Q: A histidine on a helix of 2-aminomuconate deaminase lies against a phenylalanine and a methionine of a 63-residue minibinder.

The target is: MSGGIHADTAPKPVGSYPHARRVGDLLLLSGIGPRIPGSDAIPGNRYDADGRLLHYDIVAQCHSVFANVRAVLEASGARWQDLVDVTVYLTDMAADFAAYNAVWQEYFPDPATAPCRTTLGITALPTPIAIELKCIAATGAGARR

The starting binder is: MSEEMIVFLSEKTGLPEADVRTLVRQAADLYEIKNGPDNIDEEGLEAFVIKFVGMMAVDPADR

In silico complex, binder last:
């Protein structure tokens, strides 16, 4: 029976949940956003005097979110190539898909080994971020025979 | 990555040096993912690290 996994090098959870849970050979990651570890800051965001978001940088957020996914995988004893399924939530599909997809290809250049992918447009996320990922990994046994 | 570069990136991003060191490690891991473990070019790695950490600059209002 596995408990929750916590990654010191990934952003702290917004609520009462772990970074990941292990179920058999599967590792289920909680939703991961682009906040900088050790901070609540979101890379590339700019705000007006009233604290309203004026600008965000989808490319910076993509690189940051992939770094955070990598950190949770490492803390869980898993590798990047163990990722098998990724659901991507974008707050503005029309504006951001092309740039997000370009960064995705930098980290998953070989479609033969890339995880399954679903990309969805959504209204909002709990923090002023443009992207969040929900990931599943298969540790060792599931990826190798 | 030199201590001088850590200080420079800290000043550029507004992040503490400890956080910059964490980001440098993350960038190096991501570079290996992007390019493969057998294709690590020192110049390319340094360029990617500077780019990655530089993108992590934050608005003072966000701190």
């Amino acid at each position: 029976m596995s408990g929750g996994i916590h990654a010191d090098t990934a952003p702290k959870p917004v609520g009462s949940y772990p970074h990941a849970r292990r179920v058999g050979d599967l590792l289920l990651l909680s939703g991961i956003g682009p906040r900088i570890p050790g901070s609540d800051a979101i890379p590339g965001n700019r705000y007006d005097a009233d604290g309203r978001l004026l600008h965000y940088d989808i490319v910076a957020q993509c690189h940051s979110v992939f770094a955070n996914v990598r950190a949770v995988l490492e803390a869980s004893g898993a590798r990047w190539q163990d990722l098998v399924d990724v659901t991507v939530y974008l707050t503005d599909m029309a504006a951001d898909f092309a740039a997000y997809n370009a960064v995705w290809q930098e980290y998953f250049p070989d479609p033969a080994t890339a995880p399954c992918r679903t990309t969805l447009g959504i209204t909002a996320l709990p923090t002023p971020i443009a992207i969040e990922l929900k990931c599943i990994a298969a540790t060792g046994a599931g990826a190798r025979r | 990555m030199s201590e001088e570069m850590i200080v420079f990136l800290s000043e550029k991003t507004g992040l503490p040096e400890a956080d910059v060191r964490t980001l440098v490690r993350q960038a190096a891991d991501l570079y290996e993912i992007k390019n493969g473990p057998d294709n690590i070019d020192e110049e390319g790695l340094e360029a990617f690290v500077i780019k990655f950490v530089g993108m992590m600059a934050v608005d003072p209002a966000d701190r």

How do they meet, and how are mutations judged?

A: The binder's second and third helices rest on a largely helical surface, while its tail follows a target loop. All structures and outcomes here come from computation, with no affinity measured. Each candidate mutates the working design, the best binder so far, and is compared with it.

Q: Binder M56, in helix 3, contacts target I36, P43 and S64. What does M56F do?

A: Predicted binding is essentially unchanged, so methionine stays. The ring meets the same residues, suggesting that either hydrophobic side chain fits.

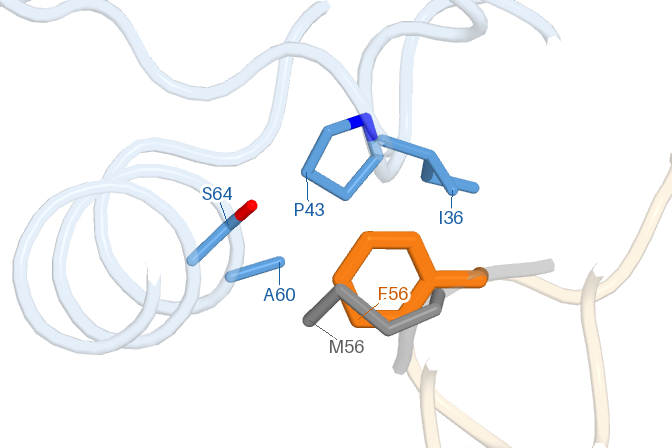
M56F beside target I36, P43, A60 and S64, with the old side chain gray, the new one orange and target residues blue. Here and below, any dashes link polar atoms that lie close in one sampled model; a bond that most other predictions lack is treated as absent in the text.

Q: What about D19A, at a helix 2 position with no lasting target contact?

A: It is expected to hurt and is dropped. Alanine makes no steady contact either, so the contacts leave this unexplained.

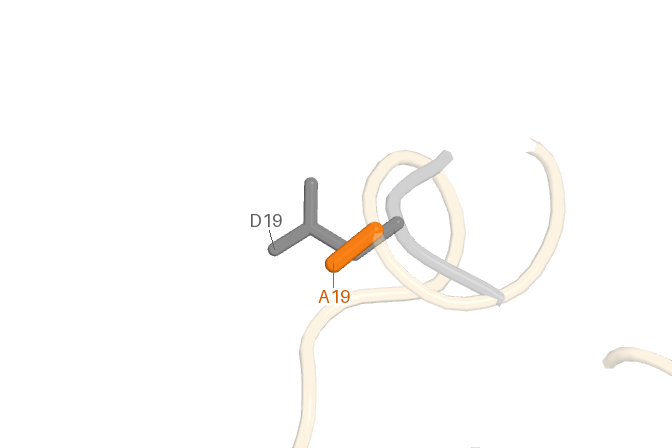
D19A, with no target residue close enough to draw.

Q: In helix 3, binder F52 rests against target H63 and A67. How does F52Y fare?

A: The calculation has no real preference, and phenylalanine stays. The pose shifts, with tyrosine keeping target H63 but leaving A67. Gains and losses elsewhere may balance out.

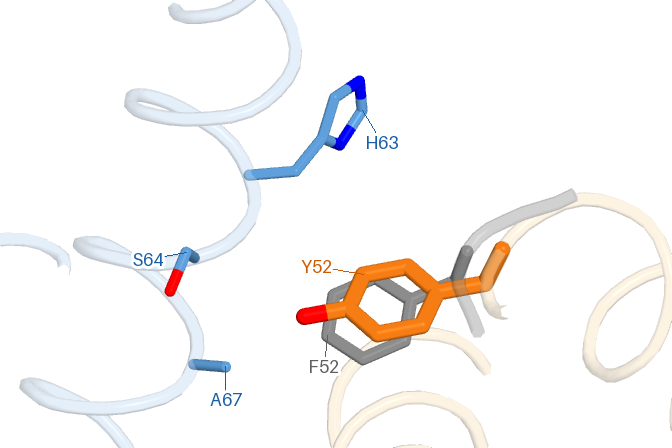
F52Y with target H63, S64 and A67.

Q: Binder L30, in helix 2, touches target A67, R70 and Y107. The tail's D59 lies against target Y47 and hydrogen-bonds to its backbone. What about L30I+D59Q?

A: This is a far poorer predicted binder, and neither mutation is kept. Isoleucine loses target R70, glutamine only grazes target N45, R46 and Y47, and binder D62 loses several loop contacts. Either mutation could be responsible.

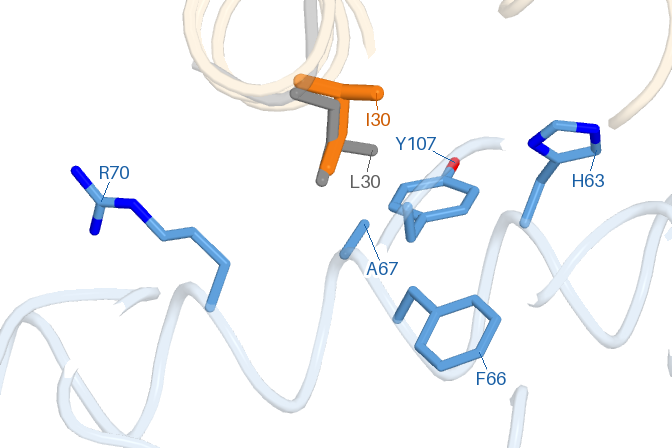
L30I with target H63, F66, A67, R70 and Y107.

Q: And A61P, where the tail makes no steady target contact?

A: Predicted binding holds about level, so alanine remains. Proline also stays clear of the target, which may be why its rigidity is tolerated.

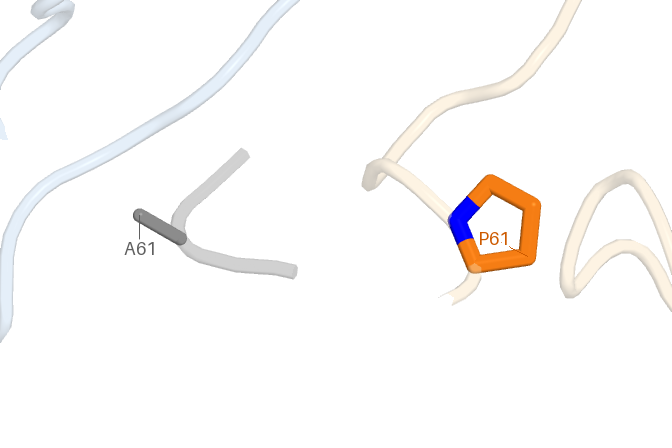
A61P, with the old binder laid onto the new pose and no target residue near enough to draw.

Q: Binder F48, in helix 3, brushes target H63 and Y107, while binder D59 holds target Y47. What does F48L+D59Q do?

A: The pair is predicted to weaken binding and is set aside. Leucine makes no lasting contact, and glutamine again lacks the hydrogen bond to target Y47. Both losses may contribute.

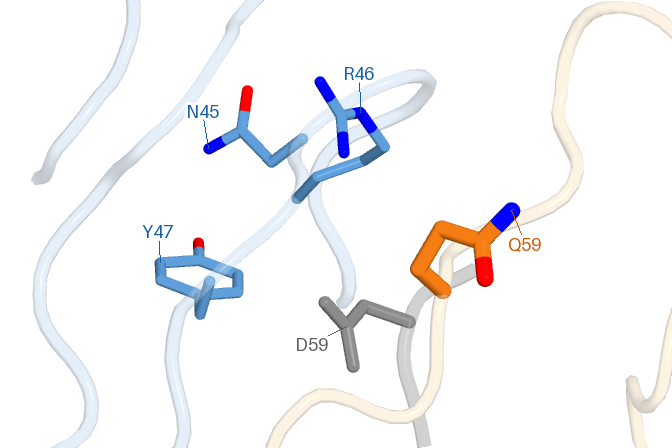
D59Q with target N45, R46 and Y47.

Q: Binder M55 lies against target A60 and H63 from helix 3. What happens with M55S?

A: The calculation strongly disfavors it, so methionine stays. Serine only skims target P43, G44 and A60, and binder D59 lets go of target Y47. A small polar group probably cannot replace methionine's long nonpolar surface.

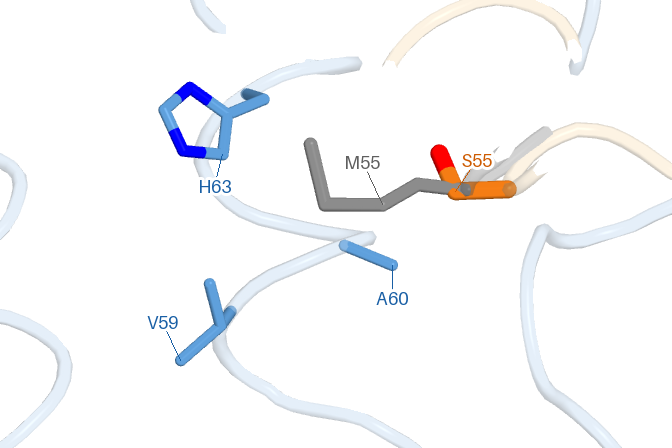
M55S with target V59, A60 and H63.

Q: Binder K34, in helix 2, forms a salt bridge with target E106 and touches Y107. What about K34I+M55E, which also replaces the methionine on target A60 and H63?

A: It is predicted to diminish binding sharply and is discarded. No reliable bound arrangement emerges, so new contacts cannot be assigned. Removing a salt bridge and putting charge at a nonpolar contact are both plausible causes.

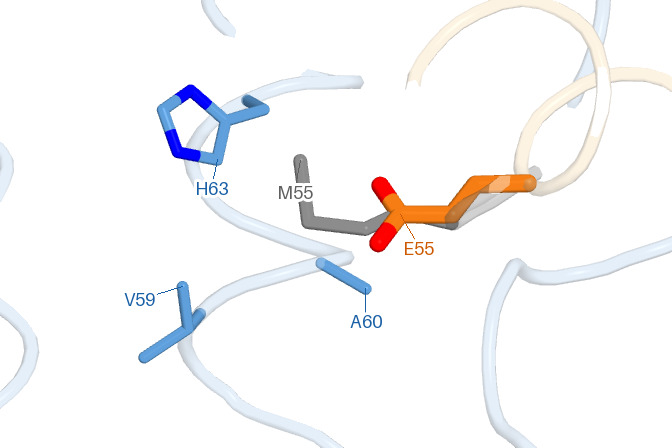
M55E with target V59, A60 and H63.

Q: The tail's A57 shares a backbone hydrogen bond with target G44, and binder M56 contacts target I36, P43 and S64. How does M56F+A57P fare?

A: It is a poorer predicted binder and is not kept. Phenylalanine retains those contacts, but proline makes none steadily, and the tail loses contacts with target A41 and Y47. Since M56F alone is neutral, suspicion falls on proline, which restricts the backbone and has no amide hydrogen to donate.

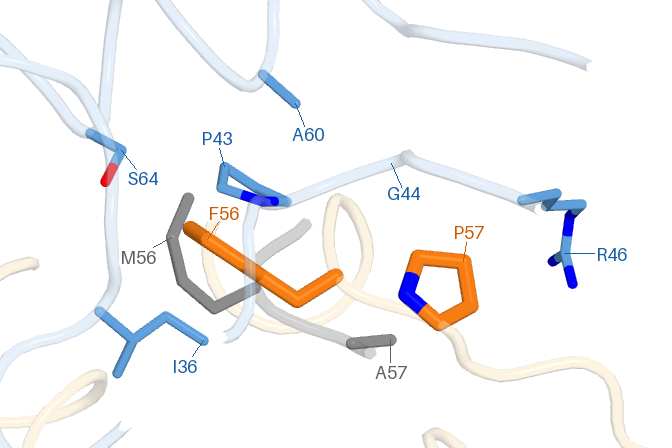
M56F+A57P with target I36, P43, G44, R46, A60 and S64.

Q: What about F48W, replacing the phenylalanine that brushes target H63 and Y107?

A: It is predicted to strengthen binding and joins the working design. Tryptophan settles against target H63, its larger ring probably spanning a gap that phenylalanine leaves open.

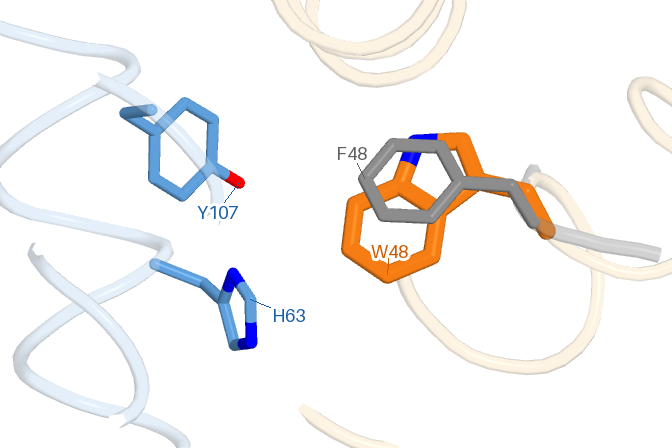
F48W with target H63 and Y107.

Q: Binder A57 now only grazes target G44, and binder D19 still has no steady partner. What does D19A+A57D do?

A: The pair is predicted to boost binding, and both mutations are carried forward. Binder A19 stays out of contact, while D57 makes a backbone hydrogen bond with target G44 and a salt bridge with target R46. D19A alone is disfavored in the starting design, so A57D is the likelier contributor, perhaps by seating the tail against the loop.

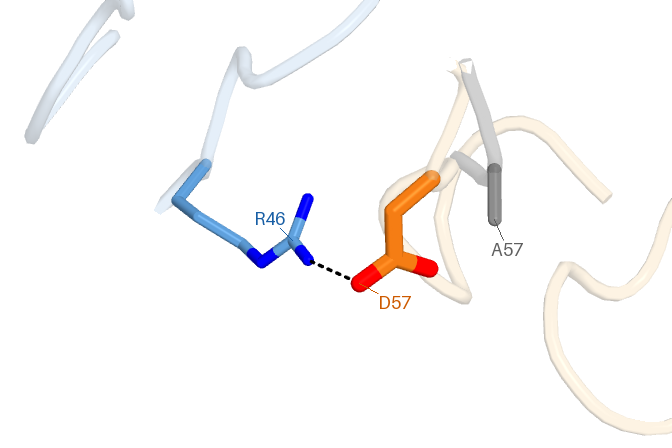
A57D with target R46.

Q: Binder F52 still rests on target H63 and A67. How does F52V compare?

A: It is expected to hurt badly, so phenylalanine stays. Valine scarcely reaches target H63 and loses A67. Its short, branched side chain probably cannot cover the surface that either aromatic ring does.

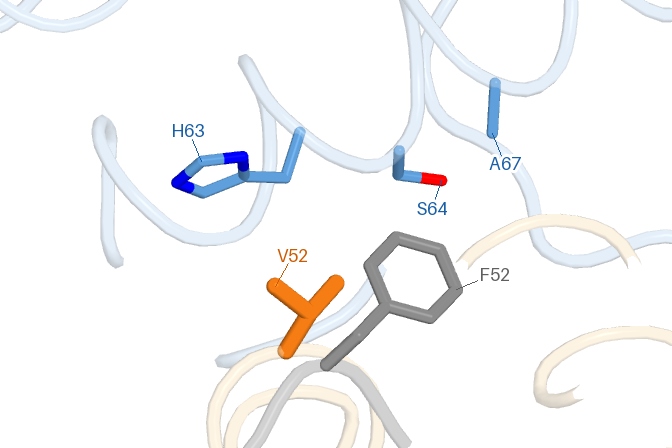
F52V with target H63, S64 and A67.

Q: And D57S, replacing the aspartate paired with target G44 and R46?

A: Predicted binding hardly moves, and aspartate remains. Serine keeps the backbone hydrogen bond without the salt bridge, suggesting that backbone placement matters more here than charge.

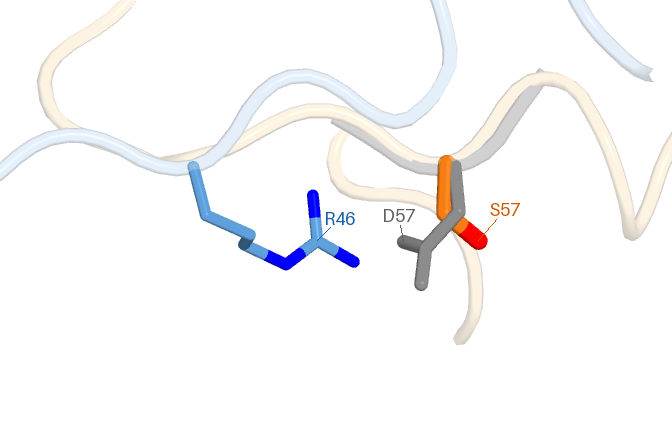
D57S with target R46.

Q: Binder L15, in a loop, skims target I36. Binder D29, in helix 2, touches target R70 and sits near the target's similarly charged E74. What about L15F+D29Y?

A: The calculation disfavors this candidate, and it is dropped. Phenylalanine meets target I36 and tyrosine lies against target R70 and E74, but binder T22, L23 and Q26 lose contacts with target P37, I36 and N68, respectively. The added bulk may unsettle helix 2, though neither mutation can be singled out.

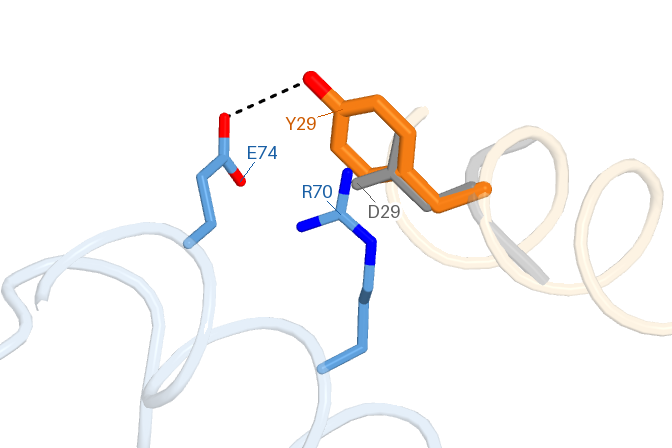
D29Y with target R70 and E74.

Q: Binder D59 now touches target R46 and Y47, still hydrogen-bonding to the latter's backbone. What does D59Y do?

A: It is predicted to weaken binding greatly, so aspartate stays. Tyrosine finds no stable contact. Glutamine also loses that hydrogen bond, so the loop seems to suit a short carboxylate, a good acceptor for backbone amides.

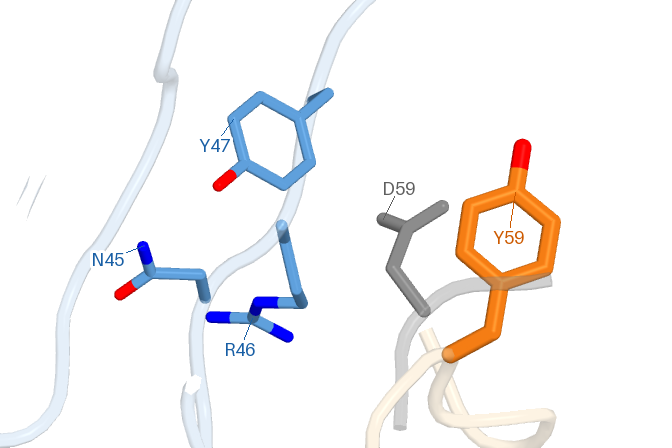
D59Y with target N45, R46 and Y47.

Q: In helix 2, binder Q26 contacts target P37 and A67 and hydrogen-bonds to N68, while the tail's V58 touches target A41. How does Q26Y+V58L fare?

A: It is a much poorer predicted binder and is set aside. Tyrosine contacts target T9, P37, A67 and A71, hydrogen-bonding to the T9 backbone instead of N68. Leucine only brushes target A41 and R46, and binder D57 loses its bond to target G44. A loosened tail may outweigh the ring's new contacts, but the two effects are not separated.

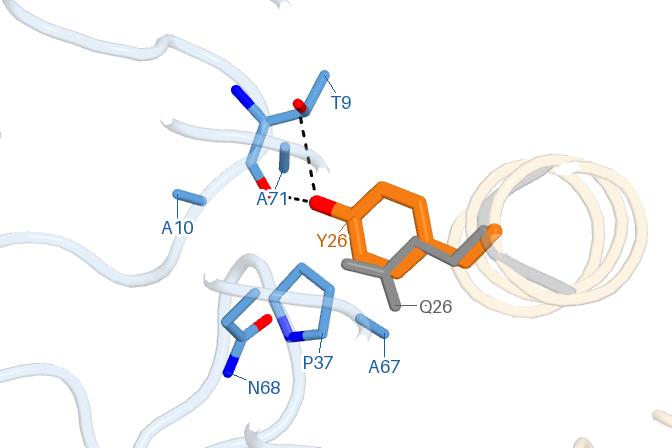
Q26Y with target T9, A10, P37, A67, N68 and A71.

Q: What about M55L, at the methionine lying on target A60 and H63?

A: It is predicted to diminish binding, so methionine is retained. Leucine touches the same residues, though binder L23 and K34 lose packing against target I36 and E106, respectively. The local contacts do not explain the result; methionine's flexible, unbranched chain may simply fit better.

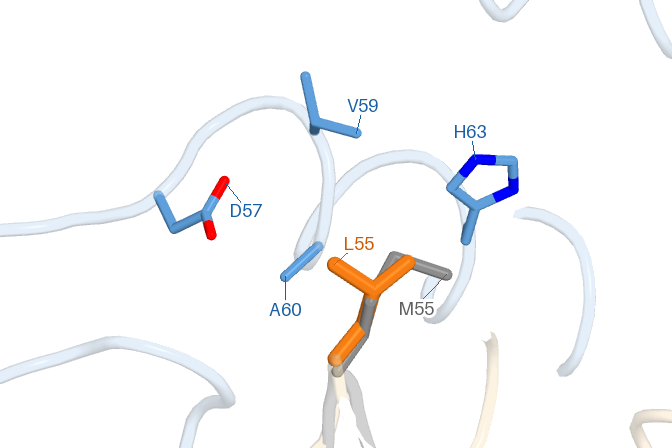
M55L with target D57, V59, A60 and H63.

Q: Which design comes out best overall?

A: The one carrying D19A+F48W+A57D, a far better predicted binder than the start, with a confidently modelled interface.

Its sequence is: MSEEMIVFLSEKTGLPEAAVRTLVRQAADLYEIKNGPDNIDEEGLEAWVIKFVGMMDVDPADR

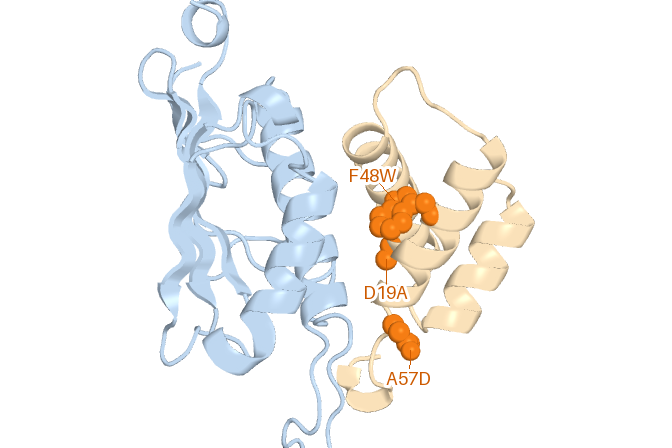
The final complex, with the target pale blue, the binder pale orange and the side chains of D19A+F48W+A57D as orange spheres.

Q: What does this target want from a binder?

A: The predictions favor large hydrophobic side chains around target H63: tryptophan at binder position 48, an aromatic ring at 52 and methionine at 55. Binder position 56 accepts methionine or phenylalanine against target I36, P43 and S64.

Along the target loop, they favor aspartate or serine at binder position 57, with its backbone bonded to target G44, and aspartate at 59 to hold the backbone of target Y47. In helix 2, binder Q26 bonds to target N68, binder L30 and I33 supply nonpolar contacts, and binder R25 and K34 pair with target E74 and E106, though no candidate isolates their contributions.

The predictions argue against valine at binder position 52, serine or leucine at 55, tyrosine at 59 and probably proline at 57. They also disfavor the candidates that add bulk to helix 2 while losing existing contacts elsewhere.